Designing a minibinder against an RNA polymerase sigma factor

The surface this binder covers on an RNA polymerase sigma factor is mostly helical, a patch of leucines and aromatic rings bordered by charged side chains. The binder, a 90-residue helical protein, lays its first two helices across it.

Target sequence: MTTDEKITQLEEYIVAYQGAHYRLAYSYVKNQQNALDIVQDAIVKALRSIHRLEEIAYLHTWFYRILMNTAIDYLRRHKRMIPSDDALFAREQSTPANPDLHMDLWEALNQLSVEQKTIIILRFFEDMKLQDIAKVLDLNVNTVKARLYATLKKLRIQMEEYHE

Starting binder: MDDILALLLTLLGSAIEILEKPSDDEEDKKEMEKLIEELEEKASEFMKAVKSGDEDEIEKKKKEAKKLYKKAKKKADEYMKKLENKLKKQ

The two are predicted to dock like this:
């Protein structure tokens, strides 16, 4: 397959999956513009490296790996500029409208690491098989399963607080 | 809709934690493993329906998810009760 044919396939793939790519990026940064910037940067990186993709059948997991790594790089560059939850202060914060017995699902997901978010979003929101998630994360399938299970236990605790 | 997904994921976490407890009953262990797999699949199916925007499909999958949740919760509770009873007899 020529590089031009690969570029055509990549462009068709991006159009077909732009919603899924955006949702994953948004889960990482919780900001529409930042999520769009991450997806755009991943597309540019993908276009620059599509000639290295030997098997077009791997395009899906290959692109998700680029997207995740782009998000990690973005978060590293902007970690010190995240609205401050550094130790000493909360200036003014929105008071929660309702102190619930349960944290809602989105708040619980927001507390997950990039890897944990990736596993949950790809598995449940995008219905990706563990084998393909393992390719995205560059891990073996058994490790991904163990991390999925650990993440599900963490989400349970976050969503269902108990006290004595 | 968000409520049922949260319920499924929460029960998955509970079922996994229960499965990790020591047990010498391999048949019950297999049942719990199958239950976890069913819950995973149903959660994903529900989210597919939500993303489709088809209200009839969403309601259909929501009903299926609620039915599985009730079945799975009952089985998880029964499995925990069996484990507790074995501990009391030791």
């Amino acid at each position: 397959m020529t590089t031009d044919e690969k570029i055509t396939q990549l462009e068709e793939y991006i159009v077909a999956y732009q919603g899924a790519h955006y949702r994953l990026a948004y889960s990482y940064v919780k900001n529409q513009q930042n999520a769009l910037d991450i997806v755009q940067d991943a597309i540019v990186k993908a276009l620059r490296s599509i000639h290295r993709l030997e098997e077009i059948a791997y395009l899906h997991t290959w692109f998700y790996r680029i997207l995740m790594n782009t998000a990690i790089d973005y978060l590293r560059r902007h970690k010190r500029m995240i609205p401050s939850d550094d130790a000493l202060f909360a200036r003014e914060q929105s008071t929660p409208a309702n102190p619930d017995l349960h944290m809602d699902l989105w708040e619980a997901l927001n507390q997950l690491s990039v890897e944990q978010k990736t596993i949950i979003i790809l598995r449940f929101f995008e219905d990706m098989k563990l084998q393909d998630i393992a390719k995205v994360l560059d891990l073996n399938v058994n490790t991904v399963k163990a991390r999925l299970y650990a993440t599900l236990k963490k989400l349970r605790i976050q969503m269902e607080e108990y006290h004595e | 809709m968000d409520d049922i997904l949260a319920l499924l994921l929460t029960l998955l976490g509970s079922a996994i934690e229960i499965l990790e407890k020591p047990s010498d009953d391999e048949e019950d262990k297999k049942e719990m493993e199958k239950l976890i797999e069913e819950l995973e699949e149903k959660a994903s199916e529900f989210m597919k329906a939500v993303k489709s925007g088809d209200e009839d499909e969403i309601e259909k999958k929501k009903k299926e998810a609620k039915k599985l949740y009730k079945k799975a919760k009952k089985k998880a509770d029964e499995y925990m009760k069996k484990l507790e009873n074995k501990l009391k007899k030791q």

All structures and outcomes here are computed predictions, not measurements. Each variant carries two swaps in the binder and is compared with the parent sequence, the best design up to that point.

1. What happens with Ala6Met and Ser44Asn? The binder's Ala6 grazes the target's Leu105 and Met159, while Ser44 rests against its Asp127. The variant ranks worse. Met6 settles against both neighbours and Asn44 hydrogen-bonds to Asp127, but the binder's Ile36 and Met47 lose contact with the target's Tyr149 and Phe124. The local gains may come at the expense of the second helix's fit.

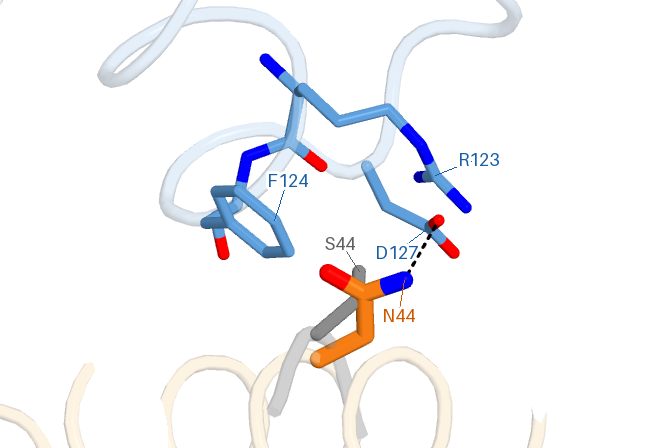
Ser44Asn beside the target's Arg123, Phe124 and Asp127, with the old side chain gray, the new one orange and target residues blue. Throughout, dashed lines are the polar contacts of just the one model drawn; the description keeps to bonds found in a majority of the models.

2. How do Ile36Val and Glu40Phe fare? Ile36 touches the target's Tyr149, and Glu40 lies against its Phe124 while forming a salt bridge with Arg123. Predicted affinity decreases sharply. Phe40 reaches Phe124, Leu148, Tyr149 and Leu152, but the salt bridge is gone and Val36 has no lasting contact. Extra hydrophobic contact apparently cannot cover those losses.

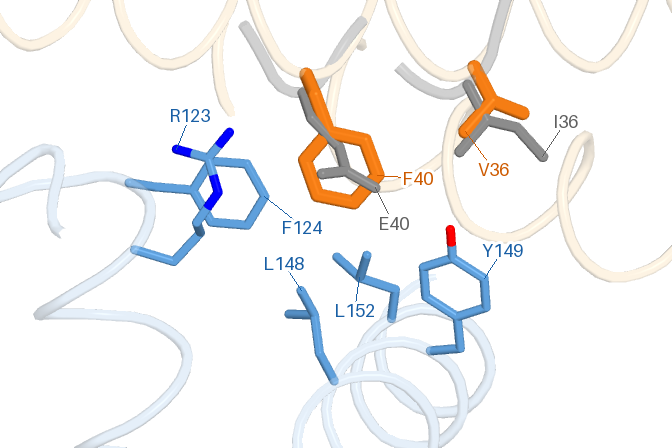
Glu40Phe and Ile36Val with the target's Arg123, Phe124, Leu148, Tyr149 and Leu152.

3. What about Lys48Arg with Lys51Val? Lys48 pairs with the target's Asp127. Lys51 pairs with its Glu126 and hydrogen-bonds to the Phe125 backbone, despite lying near the positive Arg23. The modelled interaction gets weaker. Arg48 touches Asp127 without a salt bridge, and Val51 only leans on Arg23, so lost polar bonds are the likely cost.

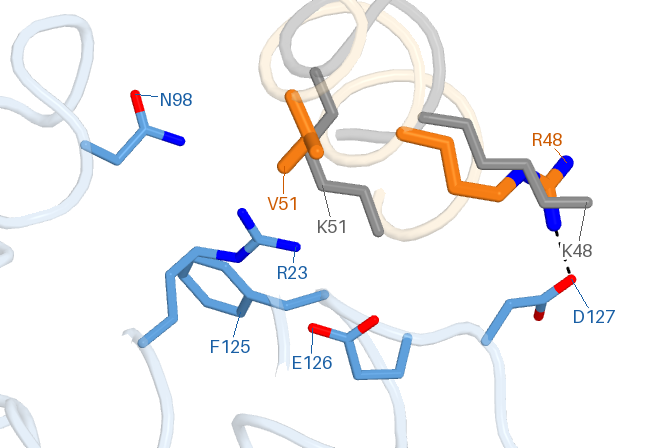
Lys51Val and Lys48Arg near the target's Arg23, Phe125, Glu126 and Asp127.

4. What do Leu12Asn and Glu40Trp do? Leu12 sits against the target's Phe124 and Leu152, and Glu40 bridges to its Arg123. By the model, this variant is far less likely to bind, and it cannot be placed reliably. A polar amide on a greasy patch and a bulky ring in place of a charge are both plausible causes.

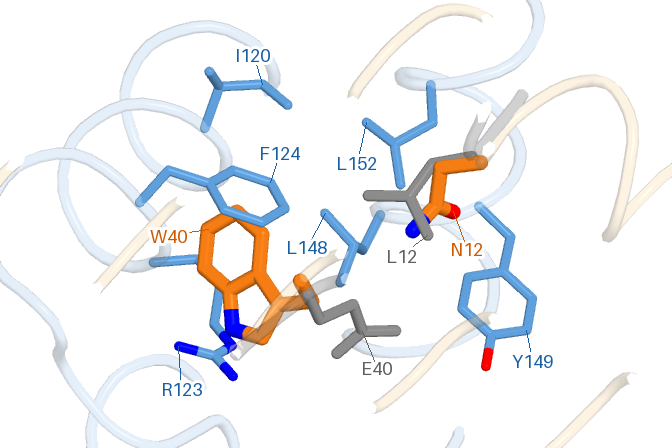
Glu40Trp and Leu12Asn laid onto the parent's pose, near the target's Arg123, Phe124 and Leu152.

5. Where do Leu9Met and Glu17Lys lead? Leu9 contacts the target's Leu105 and Phe124, while Glu17 forms a salt bridge with its Arg156. The variant ranks far worse, with no dependable binding arrangement. Methionine is a mild change, so suspicion falls on the lysine, which would face a like charge.

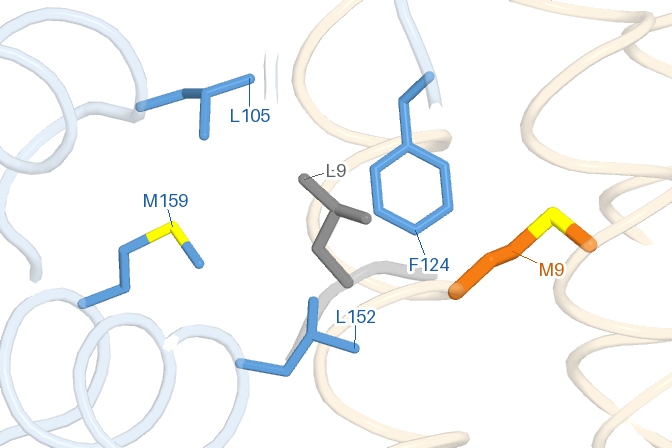
Leu9Met laid onto the parent's pose, among the target's Leu105, Phe124, Leu152 and Met159.

6. What comes of Thr10Ser and Glu17Asp? Both old residues meet the target's Arg156, Thr10 by close contact and Glu17 by a salt bridge. Predicted affinity is about unchanged, and the parent sequence stays. Both shorter side chains only brush Arg156. Keeping a negative charge nearby may be enough, even without the direct bridge.

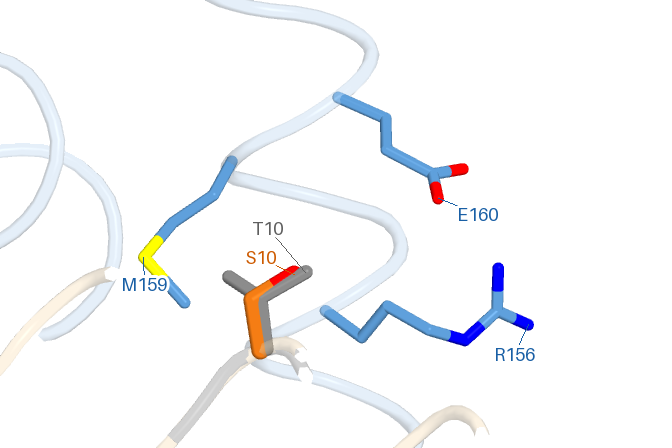
Thr10Ser beside the target's Arg156, Met159 and Glu160.

7. How does the binder respond to Glu17Ile and Glu40Asn? These glutamates pair with the target's Arg156 and Arg123, respectively. The swaps are predicted to diminish binding greatly, and the model finds no convincing placement. Neutralizing both probably removes attraction to the arginines, though their separate shares are unknown.

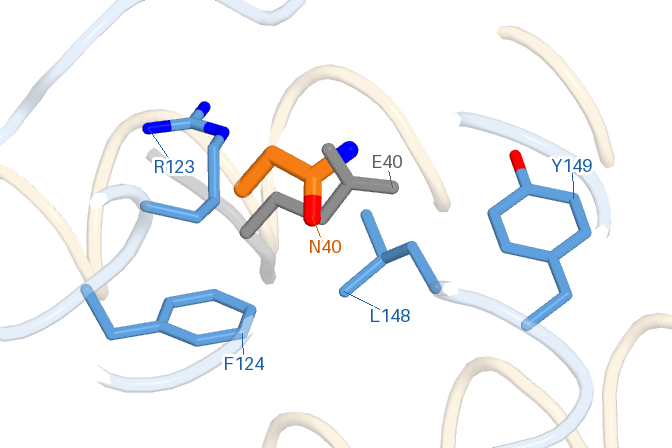
Glu40Asn laid onto the parent's pose, near the target's Arg123, Phe124, Leu148 and Tyr149.

8. What is the effect of Leu12Val and Ile16Phe? Leu12 touches the target's Phe124 and Leu152, and Ile16 lies against its Tyr149, Leu152 and Lys153. This variant ranks far worse, and its position on the target is uncertain. Both replacements are hydrophobic, which suggests that shape matters: valine may fall short, or phenylalanine may crowd its neighbours.

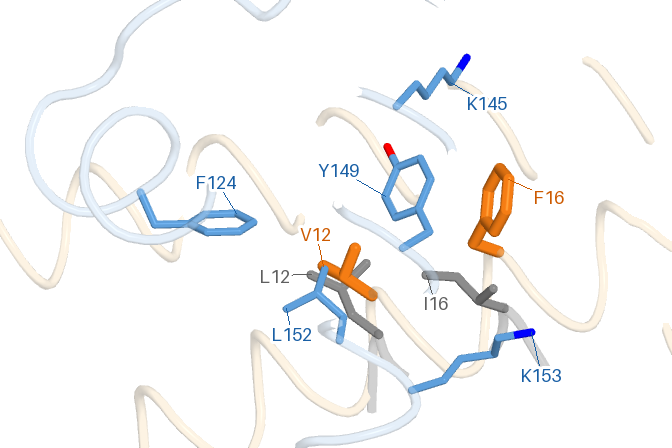
Ile16Phe and Leu12Val with the target's Phe124, Tyr149, Leu152 and Lys153.

9. What happens with Leu5Phe and Met80Asn? Leu5 contacts the target's Leu105 and Phe125, while Met80, on the binder's third helix, has no regular partner on the target. Predicted affinity increases, and this becomes the parent sequence. Phe5 keeps both contacts and adds the target's Phe124. Since Asn80 also stays off the interface, the larger ring among aromatic neighbours is the likelier reason.

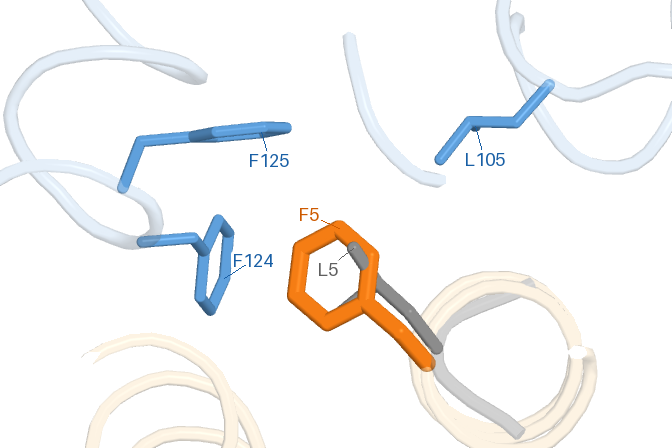
Leu5Phe beside the target's Leu105, Phe124 and Phe125.

10. How do Phe5Gln and Glu41Asp compare? Phe5 nestles among the target's Leu105, Phe124 and Phe125, whereas Glu41 only skims its Arg123. The variant is much less likely to bind, by the model, which settles on no reliable complex. A polar glutamine probably serves this hydrophobic corner poorly, as the other swap preserves charge at a marginal site.

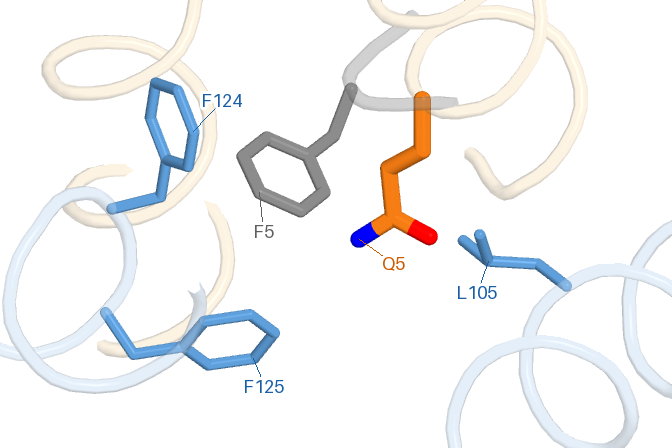
Phe5Gln with the target's Leu105, Phe124 and Phe125.

11. What about Glu17Leu and Ala43Glu? Glu17 pairs with the target's Arg156, and little Ala43 sits against its Phe124. The variant ranks far worse and has no trustworthy docked position. Either swap could be responsible, since one removes a charge facing arginine and the other pushes a charge toward an aromatic ring.

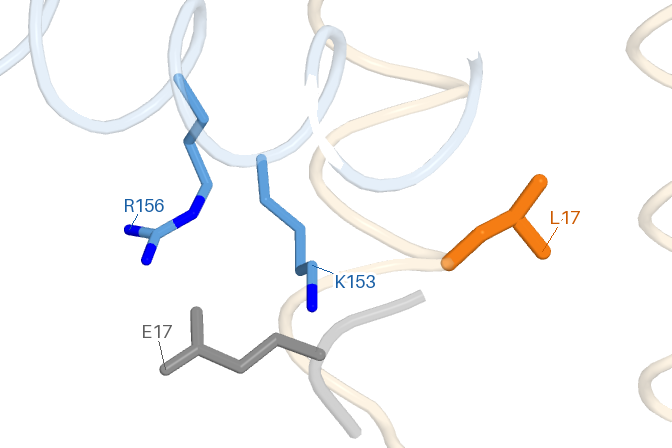
Glu17Leu laid onto the parent's pose, beside the target's Lys153 and Arg156.

12. What follows from Leu12Pro and Glu40Met? Both old residues touch the target's Phe124, with Leu12 also meeting Leu152 and Glu40 bridging to Arg123. The modelled interaction gets much weaker. Pro12 keeps just a glancing contact with Leu152, while Met40 lies against Phe124, Leu148 and Leu152 but cannot form the salt bridge. Proline may also distort the first helix.

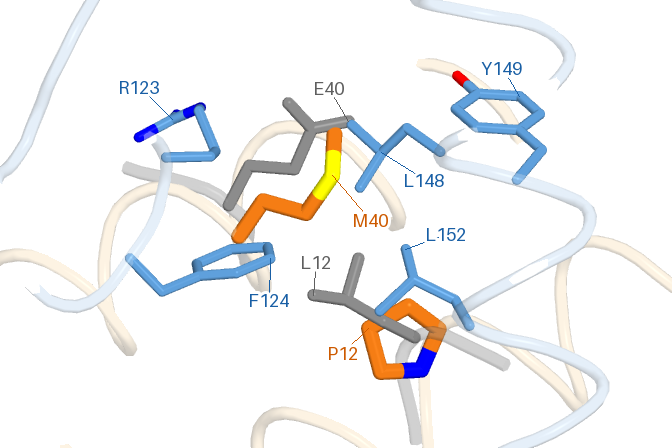
Glu40Met and Leu12Pro with the target's Arg123, Phe124, Leu148 and Leu152.

13. How do Glu41Ala and Lys51Arg fare? Glu41 grazes the target's Arg123, and Lys51 bonds to its Glu126 and the Phe125 backbone, close to Arg23. The variant ranks about level, so the parent sequence is kept. Ala41 makes no lasting contact. Arg51 loses the salt bridge but touches Arg23 and retains the backbone hydrogen bond, which the earlier valine could not make and which may be the more useful link.

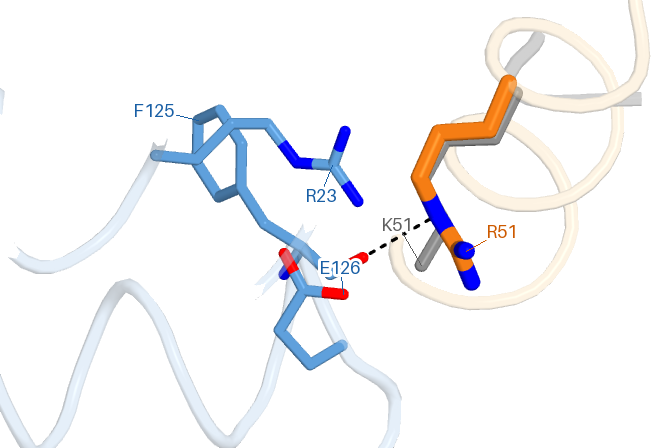
Lys51Arg near the target's Arg23, Phe125 and Glu126.

14. What do Ala6Val and Glu17Tyr bring? Ala6 lightly contacts the target's Leu105 and Met159, and Glu17 pairs with its Arg156. Predicted affinity decreases steeply. Val6 presses against Leu105 and Tyr17 against Arg156, while the binder's Ile36 leaves the target's Tyr149. The missing negative charge is a likely cause, consistent with the other variants at position 17.

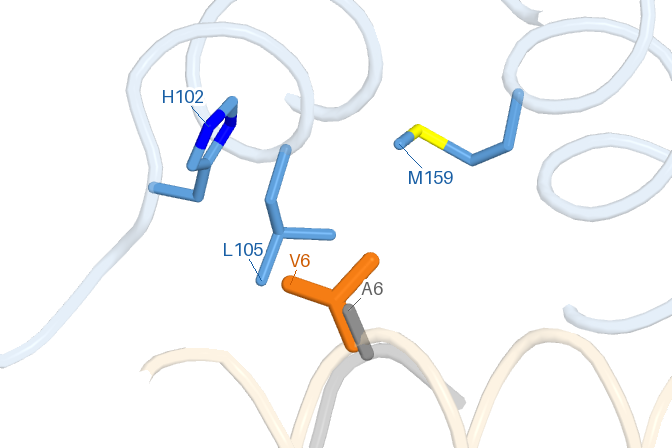
Ala6Val beside the target's His102, Leu105 and Met159.

15. Where do Leu7Phe and Glu20Phe take the design? Leu7 has no consistent target contact, while Glu20 lies along the target's Lys153 in a salt bridge. The pair is predicted to diminish binding severely, leaving the complex poorly defined. Losing the partner for Lys153 is the simplest explanation, though an exposed ring at position 7 could contribute.

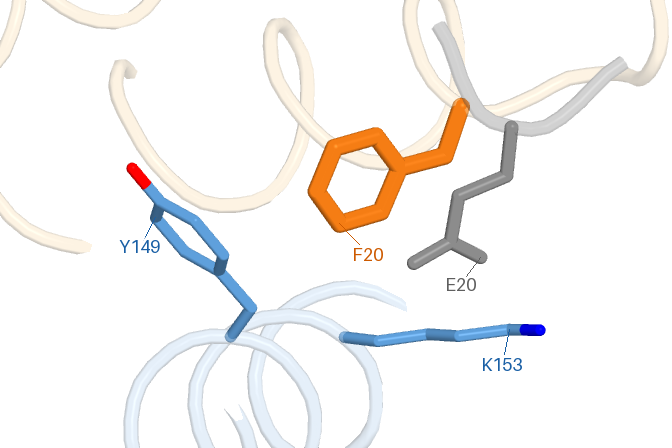
Glu20Phe near the target's Tyr149 and Lys153.

16. What is the result of Ala6Gly and Ser44Glu? Ala6 brushes the target's Leu105 and Met159, and in this parent sequence Ser44 hydrogen-bonds to its Asp127. The variant ranks far worse. Gly6 only grazes Met159, and Glu44 gains a salt bridge to the target's Arg123 but sits against the negative Asp127. Repulsion there, or a helix loosened by glycine, may outweigh the new bridge.

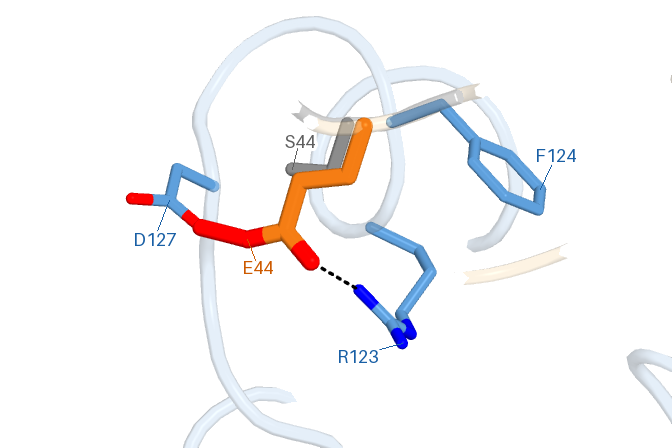
Ser44Glu with the target's Arg123, Phe124 and Asp127.

17. What happens with Asp3Glu and Ser44Ile? Asp3 skims the target's Asp100, and Ser44 hydrogen-bonds to its Asp127. The swaps are predicted to boost binding, and both enter the parent sequence. Glu3 just brushes the target's His102, while Ile44 lies against Phe124 and Asp127. The binder's Lys48 regains its salt bridge to Asp127, although Ile36 loses the target's Tyr149. Covering more of Phe124 while lysine handles the charge is a plausible source of the gain.

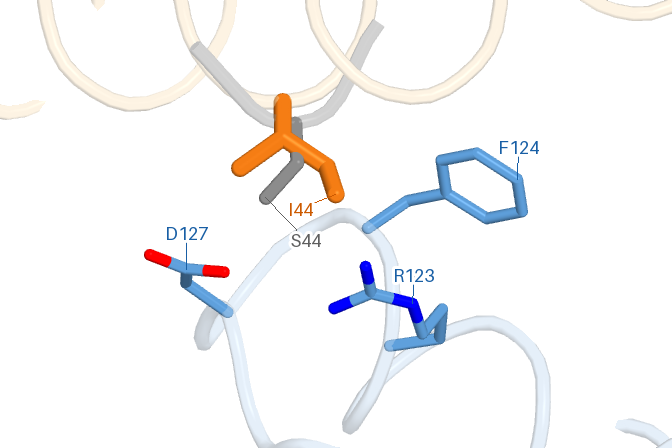
Ser44Ile beside the target's Arg123, Phe124 and Asp127.

18. How do Met1Phe and Ser14Arg compare? Met1, at the binder's tip, has no stable target contact, and Ser14 lies just within reach of the target's Arg156. Predicted affinity holds about steady, so neither swap is kept. Phe1 meets the target's Leu105, Trp106 and Phe125, while Arg14 sits against the like-charged Arg156. A gain and a penalty may cancel, or both may matter little.

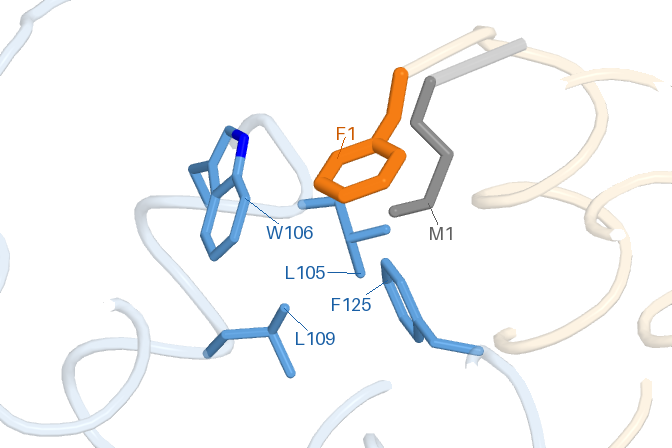
Met1Phe with the target's Leu105, Trp106, Leu109 and Phe125.

The best design overall is variant 17, which carries Asp3Glu, Leu5Phe, Ser44Ile and Met80Asn. It ranks better than the starting binder, and the model is confident in its interface.

Final binder: MDEIFALLLTLLGSAIEILEKPSDDEEDKKEMEKLIEELEEKAIEFMKAVKSGDEDEIEKKKKEAKKLYKKAKKKADEYNKKLENKLKKQ

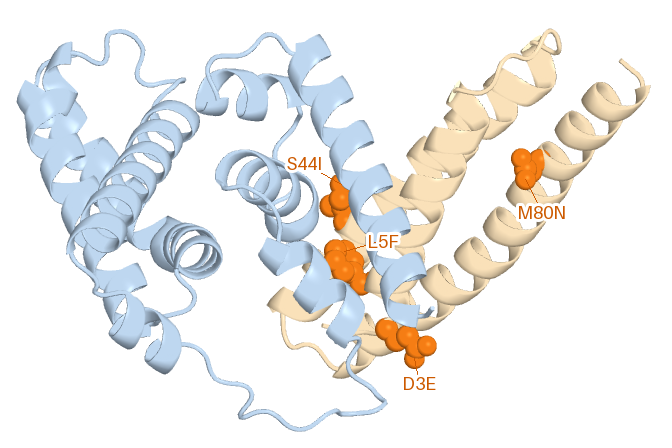
The whole final complex, with the target pale blue, the binder pale orange and side chains that differ from the start as orange spheres.

So what does this target want? Paired swaps leave individual credit uncertain, but the predictions favor a closely fitted hydrophobic centre around the target's Phe124. The binder supplies an aromatic ring at position 5, leucines at 9 and 12, a small alanine at 43 and isoleucine at 44. Its Met47 covers the target's Phe125, and its Ile16 extends the contact to Tyr149 and Leu152.

Around that centre, the predictions favor complementary charges: acidic binder residues at 17, 20 and 40, facing the target's Arg156, Lys153 and Arg123. They also favor lysine at binder position 48 for the target's Asp127, and lysine or arginine at 51 to reach its Phe125 backbone. The changes to avoid, by the model, are polar residues at 5 or 12, proline in the first helix, negative charge at 43 or 44, and trading the acids at 17, 20 or 40 for hydrophobic side chains, even when those touch more of the target.